Designing a nanobody against a bacterial tRNA methyltransferase

The target is a bacterial tRNA (cytidine(34)-2'-O)-methyltransferase: MFHLALYHPEIPPNTGNIGRLCLGIGAALHVVHPIAFSMSDKAVRRAGLDYWKHVTIMEHDNEEAFWSWAHGRRVHLYSTHGKHPYTCCKYQKGDVLLFGRETLGLPKALIAEKSAWRIPFTGPIRSLNLSNAVSVVAYEALQQIQPALFTEEP

The starting nanobody, numbered sequentially along its chain, is: QVQLQESGGGLVQAGGSLRLSCAASGGTLSNYNMGWFRQAPGKEREFVAASNGSGDNTYYADSVRGRFTISRDNAKNTVYLEMNSLKPEDTAVYYCAANEAKYGFRVGTRSADFWGQGTQVTVSS

Predicted starting complex, target first:
Amino acid sequence: MFHLALYHPEIPPNTGNIGRLCLGIGAALHVVHPIAFSMSDKAVRRAGLDYWKHVTIMEHDNEEAFWSWAHGRRVHLYSTHGKHPYTCCKYQKGDVLLFGRETLGLPKALIAEKSAWRIPFTGPIRSLNLSNAVSVVAYEALQQIQPALFTEEP
Amino acid sequence: QVQLQESGGGLVQAGGSLRLSCAASGGTLSNYNMGWFRQAPGKEREFVAASNGSGDNTYYADSVRGRFTISRDNAKNTVYLEMNSLKPEDTAVYYCAANEAKYGFRVGTRSADFWGQGTQVTVSS
């Protein structure tokens, strides 16, 4: 339905947790290479052990390949330096939600060119954990795209 | 180790159809995600279609969605690419590829662990 893209992810358990999230909400996981770990790493699969073979994982050889694939799609960027909160974004089917590296986020030049949405927090941290940040944004998008999932059961 | 052999390529007029086959040996097809890739002269190899190990999930490149269909026959240990409404821009060498299904339904050139030798498809205008 929509796409969750990770720019050069660094920490295997975060990628694994996001893969499980993707399966749970019908999203596709995208990994923009290079990365320093193998997608077959046990630490990736630990978060989604029983489910992992069902996760759709699009691997892009580099940033250029990702943007070529993303051409004509709506791409939303997330950064602590974003001007507007992520809840102000209007999400649609097929949208691409792009998240940066655990240590460095998205390149500053990219944020300057395309702007980014912010995930607010109030405590003394530099950023939320990547898998938490992705989950928060993905569920806002899911609620907008599939509001019927969030109706009360009788 | 799994070995892959494509067949069914050839020359076809625009608007026509072809069916490519990829026979697998040395492994059980249900243990592998299977994919088709293509490479036109002077271009990078690109993803076309993929089918997961169980065959219940598929993914297509935007340029072929609605025209191409990937399928499998586990009894024959073979995967197919049905190509309809062919265009001159579909002209390429088509490659069958595989990766182990247990590591996720991994799609993309980087994900492929095993490759076939390729089969030429030429679409004339």
């Amino acid at each position: 339905m929509f796409h969750l893209a990770l720019y050069h992810p660094e920490i295997p358990p975060n990628t694994g947790n996001i893969g499980r999230l993707c399966l749970g909400i019908g999203a596709a996981l995208h990994v923009v290479h290079p990365i320093a770990f193998s997608m077959s790493d046990k630490a990736v699969r630990r978060a989604g052990l029983d489910y992992w073979k069902h996760v759709t994982i699009m691997e892009h050889d580099n940033e250029e390949a990702f943007w070529s694939w993303a051409h004509g799609r709506r791409v939303h960027l997330y950064s602590t330096h974003g001007k507007h909160p992520y809840t102000c974004c209007k999400y649609q089917k097929g949208d691409v939600l792009l998240f940066g590296r655990e240590t460095l986020g998205l390149p500053k030049a990219l944020i300057a060119e395309k702007s980014a949405w912010r995930i607010p927090f109030t405590g003394p941290i530099r950023s939320l954990n990547l898998s938490n940040a992705v989950s928060v944004v993905a569920y806002e998008a899911l609620q907008q795209i599939q509001p019927a999932l969030f109706t009360e059961e009788p | 180790q799994v070995q892959l052999q494509e067949s069914g390529g050839g020359l076809v007029q625009a608007g026509g159809s072809l069916r490519l086959s990829c026979a697998a040996s040395g492994g059980t097809l249900s243990n592998y995600n299977m994919g088709w890739f293509r490479q036109a002269p002077g271009k990078e190899r690109e993803f076309v279609a993929a089918s997961n190990g169980s065959g219940d999930n598929t993914y297509y490149a935007d340029s072929v969605r609605g025209r191409f269909t990937i399928s499998r026959d586990n009894a024959k240990n073979t995967v197919y690419l049905e190509m309809n409404s062919l265009k001159p821009e579909d002209t390429a060498v088509y490659y069958c590829a595989a990766n182990e299904a247990k590591y996720g339904f991994r799609v993309g050139t980087r994900s492929a662990d095993f490759w076939g030798q390729g089969t030429q498809v030429t679409v004339s205008s």

All structures and effects on binding described here are computed, and none has been measured.

The first trial makes the mutation F105L in the nanobody's CDR3 loop. Phe105 lies against target Thr56, and its backbone forms hydrogen bonds with the backbone of target Val55 and Ile57. The variant is predicted to be a far weaker binder than the starting design, and no reliable bound structure emerges. Leucine offers the same backbone groups, so the aromatic ring may be what holds this stretch of the loop in position.

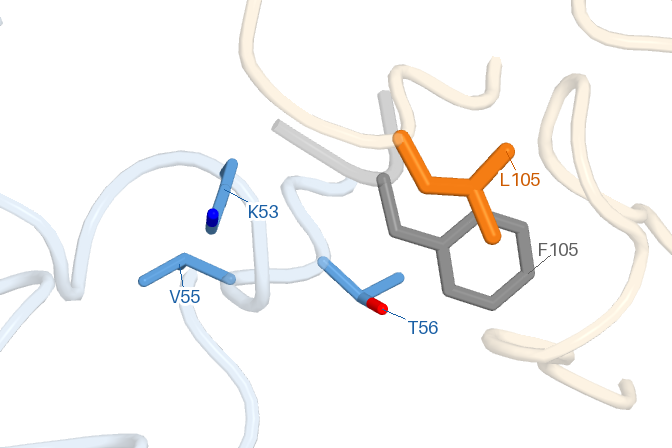
F105L beside target Lys53, Val55 and Thr56, with the old side chain in gray, the new one in orange and target residues in blue. Only one of the repeated predictions is pictured each time, with dashes for its possible hydrogen bonds; a bond that most other predictions lack is treated as absent in the text.

The next trial, S111H, replaces a CDR3 serine that forms a hydrogen bond with target Glu59. Introduced into the starting design, it is a large setback for predicted binding. The variant finds no convincing placement on the target, perhaps because a histidine ring is too bulky to stand in for the small hydroxyl side chain.

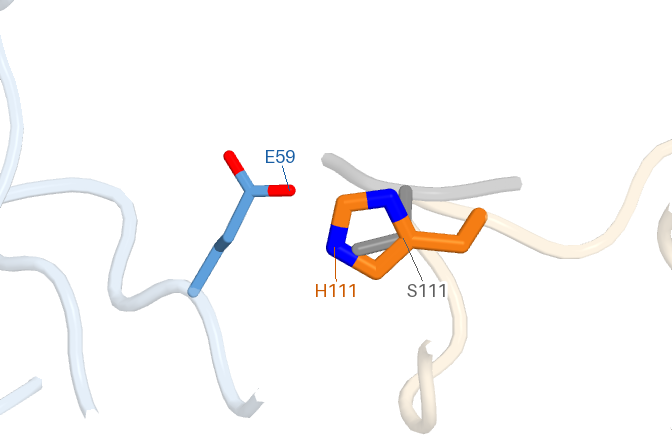
S111H beside target Glu59.

In CDR2, Y59W replaces a tyrosine that rests on target Met58. Prediction places this variant above the starting design. Trp59 keeps the contact with Met58 and also reaches target Met1, His3, Ala28 and Thr56. Its broader indole ring probably covers a patch of surface that tyrosine leaves unused. Y59W is carried forward as the best design so far.

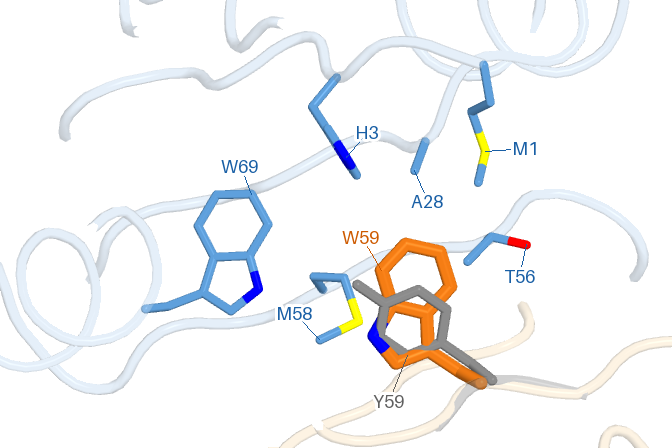
Y59W among target Met1, His3, Ala28, Thr56, Met58 and Trp69.

Y103V alters a CDR3 tyrosine that packs against target Ser40 and Arg45 and makes a backbone hydrogen bond to target Trp52. The mutation is expected to leave the nanobody binding less tightly than the best design so far. Val103 retains the Ser40 contact and the hydrogen bond but does not reach Arg45, which suggests that the longer aromatic side chain is useful here.

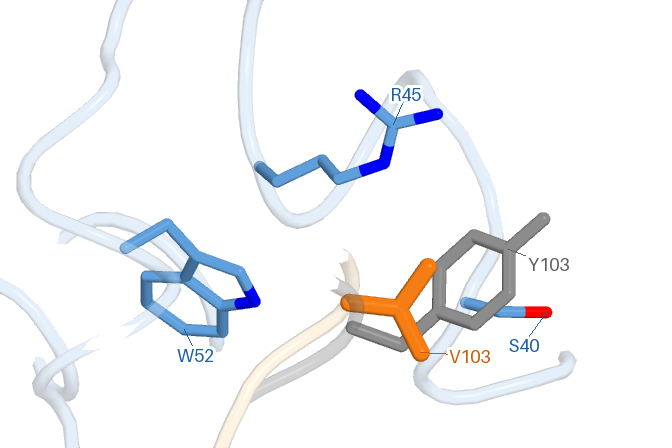
Y103V near target Ser40, Arg45 and Trp52.

R110V changes a CDR3 arginine that packs against and hydrogen-bonds to target His33. It also forms a salt bridge with target Asp61 and a hydrogen bond to that residue's backbone. The variant is predicted to gain affinity. Val110 sits against target His33 and Glu59 and uses its own backbone to hydrogen-bond to Asp61, while neighboring Ser111 loses its bond to Glu59. Close packing by a compact side chain may be worth more than these polar links, since exposed salt bridges compete with water and immobilizing arginine costs entropy. The best design so far now carries Y59W+R110V.

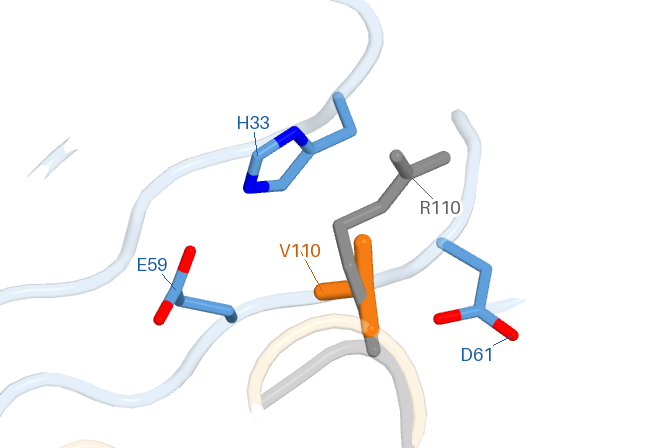
R110V near target His33, Glu59 and Asp61.

V107L lengthens a CDR3 residue that packs against target Met58 and pairs its backbone with that of target Ile57 and Glu59. Built from the best design so far, the variant is the weaker binder in the prediction. Leu107 makes the same contacts, so these do not explain the decline. One possibility is that valine, branched at its beta carbon, better suits the extended backbone that pairing with a strand requires.

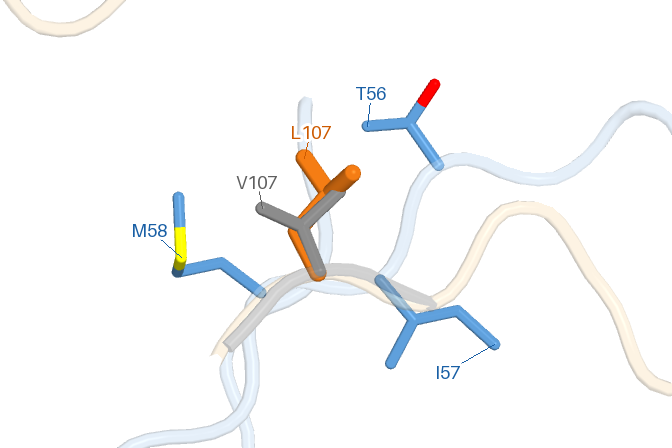
V107L against target Thr56, Ile57 and Met58.

G104N adds a side chain to a CDR3 glycine that only grazes target Trp52, Lys53, Val55 and Ile57. The change is a severe setback for computed binding, and it yields no trustworthy complex. Glycine may be needed because space is tight, or because the loop takes a backbone conformation that other residues adopt poorly.

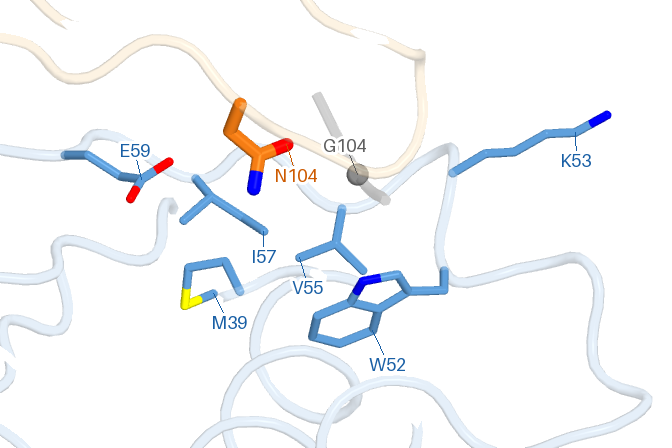
G104N, overlaid on the earlier complex, near target Trp52, Lys53, Val55 and Ile57.

V110N puts a polar amide where the nanobody's valine contacts target His33 and Glu59 and makes a backbone hydrogen bond to target Asp61. The prediction puts it far below the best design so far. Asn110 keeps only the packing against His33. Although close to valine in size, it seems to offer neither valine's nonpolar fit nor the long reach of the original arginine.

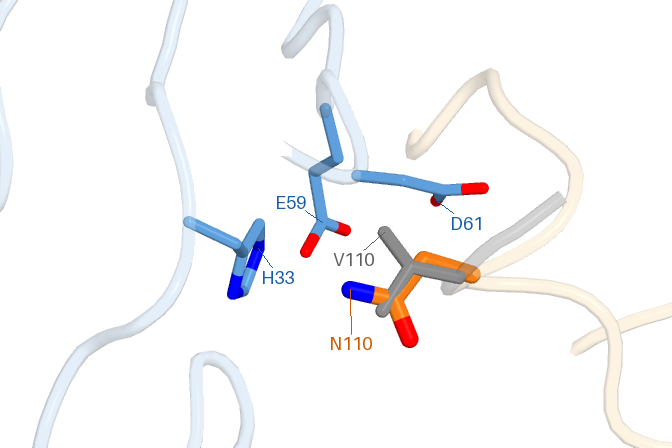
V110N near target His33, Glu59 and Asp61.

G104I places a branched hydrocarbon at the nanobody glycine that skirts target Trp52, Lys53, Val55 and Ile57. The variant is expected to bind much less tightly, and its position on the target is uncertain. A nonpolar side chain fares as poorly as asparagine, pointing to size or backbone shape rather than polarity.

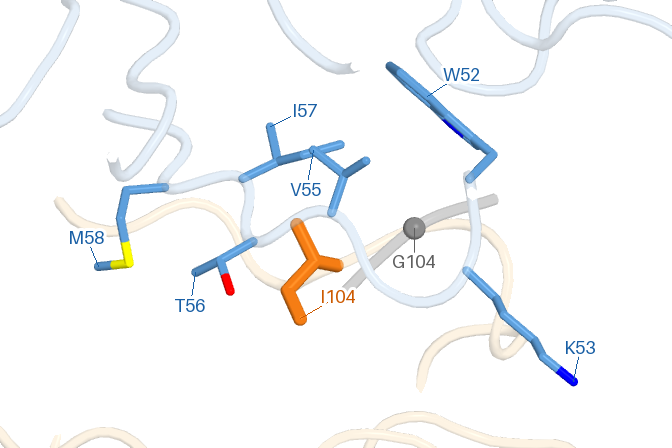
G104I, overlaid on the earlier complex, near target Trp52, Lys53, Val55 and Ile57.

R106L replaces a CDR3 arginine that lies against target Met39 and Ile57 and forms a salt bridge with target Glu59. The variant is predicted to lose much of its affinity, with no dependable binding arrangement. Leucine could supply nonpolar contact, but it is shorter and uncharged, so it probably cannot both cover the hydrophobic residues and engage the glutamate.

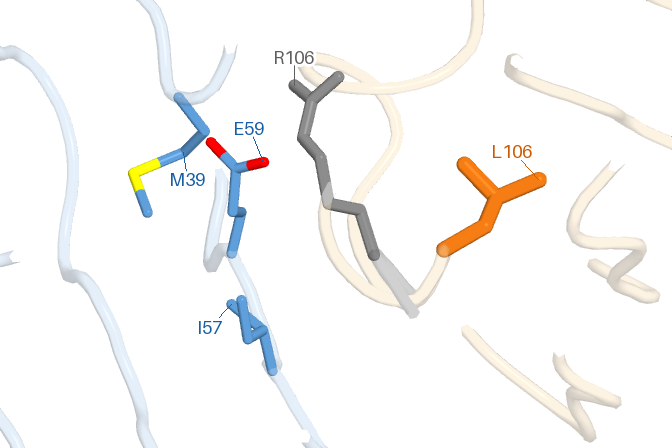
R106L near target Met39, Ile57 and Glu59.

G104Y introduces an aromatic ring at nanobody Gly104, which has only glancing contact with target Trp52, Lys53, Val55 and Ile57. Compared with the best design so far, this is a far weaker binder in the model, again without a credible complex. Amide, aliphatic and aromatic replacements all fare alike, so a residue that makes little contact can evidently still be hard to replace.

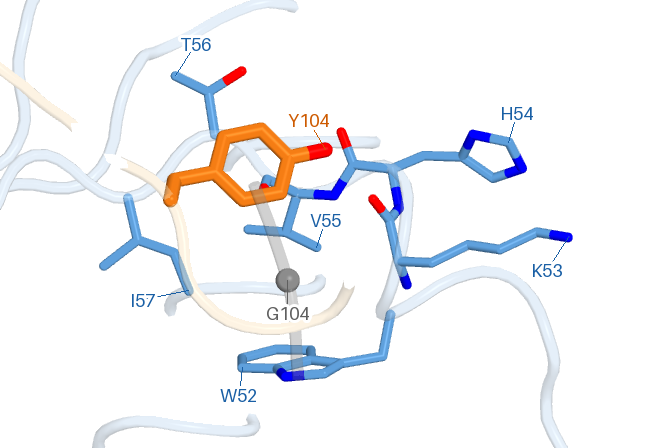
G104Y, overlaid on the earlier complex, beside target residues Trp52 to Ile57.

K102Y changes a CDR3 lysine that just brushes target Arg45, Trp52 and Lys53. In this nanobody, it is a major setback for predicted binding. Tyr102 packs against target Ser40, Arg45, Gly48, Leu49 and Trp52, and hydrogen-bonds to Arg45 and the Leu49 backbone. However, the whole nanobody shifts. Its Ser54 and Ala101 gain contacts with target Lys53, but Trp59 leaves target His3 and Ala28, and Tyr103 loses its bond to Trp52. Nanobody Arg65 also approaches the similarly charged target Arg73. The local gains appear to be outweighed by the disturbance elsewhere.

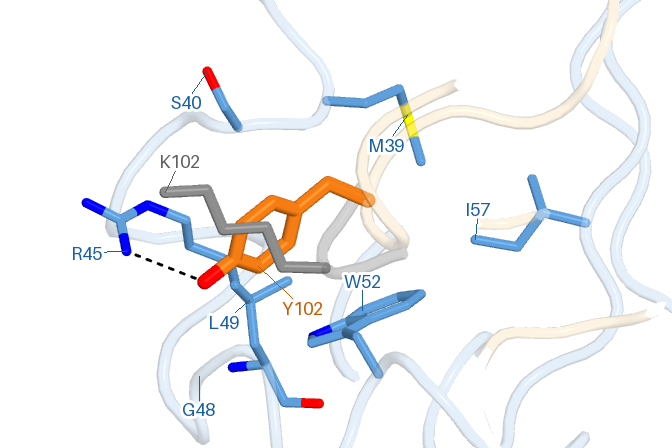
K102Y, with the earlier nanobody overlaid on the new complex, near target Ser40, Arg45, Gly48, Leu49 and Trp52.

F105V shrinks the nanobody phenylalanine that rests on target Thr56 and pairs with the backbone of target Val55 and Ile57. Modelling places the variant well below the best design so far and cannot settle where it binds. Valine favors extended backbones, but that preference apparently does not make up for the missing ring.

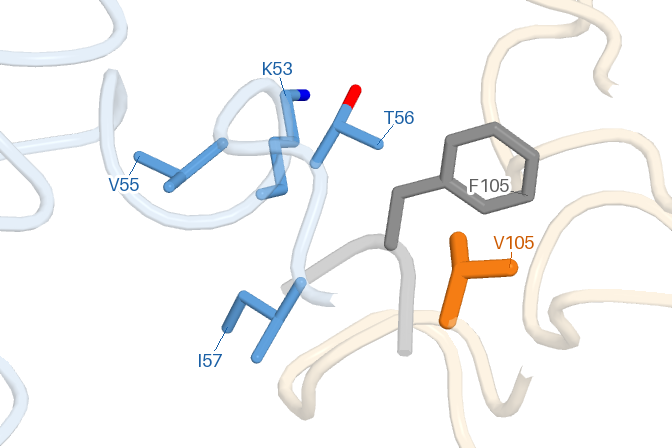
F105V, overlaid on the earlier complex, near target Lys53, Val55, Thr56 and Ile57.

S111H is now made in the Y59W+R110V background, where nanobody Ser111 has only slight contact with target Glu59. The mutation is expected to loosen binding. His111 makes no lasting contact with the target. Nanobody Thr109 comes to rest on Glu59, but Trp59 loses target Met58, and Arg106 loses its packing against target Met39 and Ile57. Histidine is thus unfavorable even with no serine hydrogen bond to lose, suggesting that its bulk disturbs the loop.

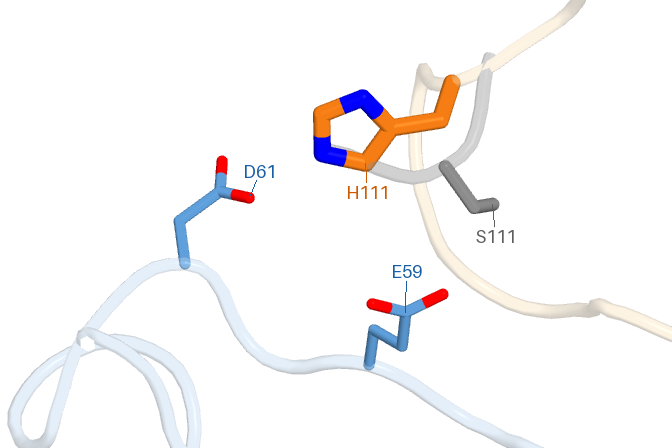
S111H near target Glu59 and Asp61.

F105I substitutes isoleucine for nanobody Phe105, the residue that contacts target Thr56 and backbone-bonds to target Val55 and Ile57. The variant is predicted to lose affinity sharply, and no well-defined complex results. With leucine and valine behaving the same way, hydrophobicity alone seems insufficient. The size or flat shape of phenylalanine probably matters.

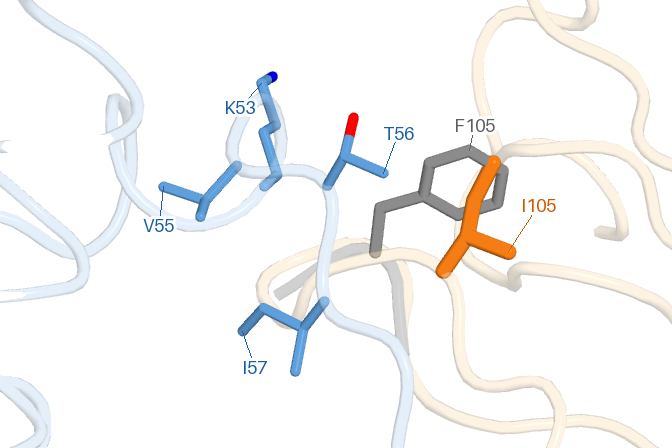
F105I near target Lys53, Val55, Thr56 and Ile57.

V107A trims the nanobody valine that lies on target Met58 and shares backbone hydrogen bonds with target Ile57 and Glu59. Set against the best design so far, it is computed to be a much weaker binder, with no secure placement. Alanine offers less packing surface and favors strands less than valine does. Since the larger leucine also falls short, valine seems to have the most suitable size and branching of the three.

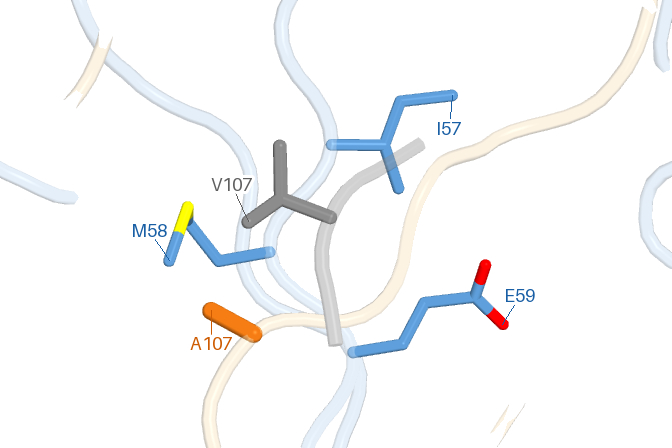
V107A, overlaid on the earlier complex, beside target Ile57, Met58 and Glu59.

R106K keeps the positive charge of the nanobody arginine that packs against target Met39 and Ile57 and forms a salt bridge with target Glu59. It is a large setback for modelled binding. Lys106 only skims target Met39, Ser40, Ile57 and Glu59, and nanobody Trp59 loses its contact with target Met58. Neither charge alone nor leucine's hydrocarbon is enough, so the position probably depends on arginine's length and flat guanidinium group.

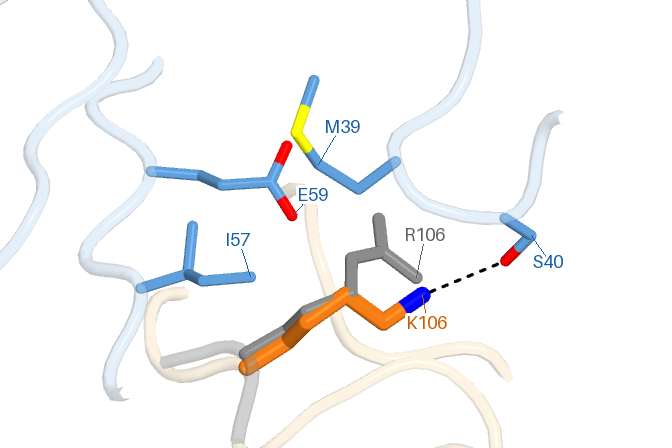
R106K near target Met39, Ser40, Ile57 and Glu59.

The best design overall is Y59W+R110V, which has a confidently modelled interface and is predicted to bind far better than the starting nanobody.

Its sequence is: QVQLQESGGGLVQAGGSLRLSCAASGGTLSNYNMGWFRQAPGKEREFVAASNGSGDNTWYADSVRGRFTISRDNAKNTVYLEMNSLKPEDTAVYYCAANEAKYGFRVGTVSADFWGQGTQVTVSS

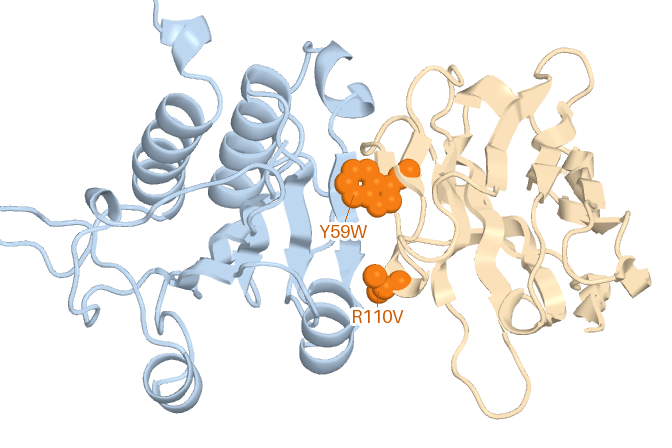
The final complex, with the target in pale blue, the nanobody in pale orange and the Trp59 and Val110 side chains as orange spheres.

The predictions favor a binder that lays CDR3 along target residues Val55 to Glu59, pairing backbone with backbone through Phe105 and Val107. Within this loop they favor glycine at 104, an aromatic ring at 105 against target Thr56, arginine at 106 to span target Met39, Ile57 and Glu59, and valine at 107 over target Met58.

Around that core, the preferred choices are a broad tryptophan ring at nanobody position 59, covering target Met1, His3, Ala28, Thr56 and Met58, and a compact nonpolar valine at 110 against target His33 and Glu59. Tyrosine is preferred to valine at 103, beside target Ser40 and Trp52. Nanobody Asn57 adds a hydrogen bond to target Thr56, and framework Asp62 a salt bridge to target Arg73, though neither is tested by mutation.

The predictions argue against adding a side chain at nanobody position 104, putting aliphatic residues at 105, exchanging Arg106 for leucine or lysine, resizing Val107, or placing asparagine at 110. They also disfavor bulky rings at 102 and 111, where the changes cost contacts elsewhere in the interface.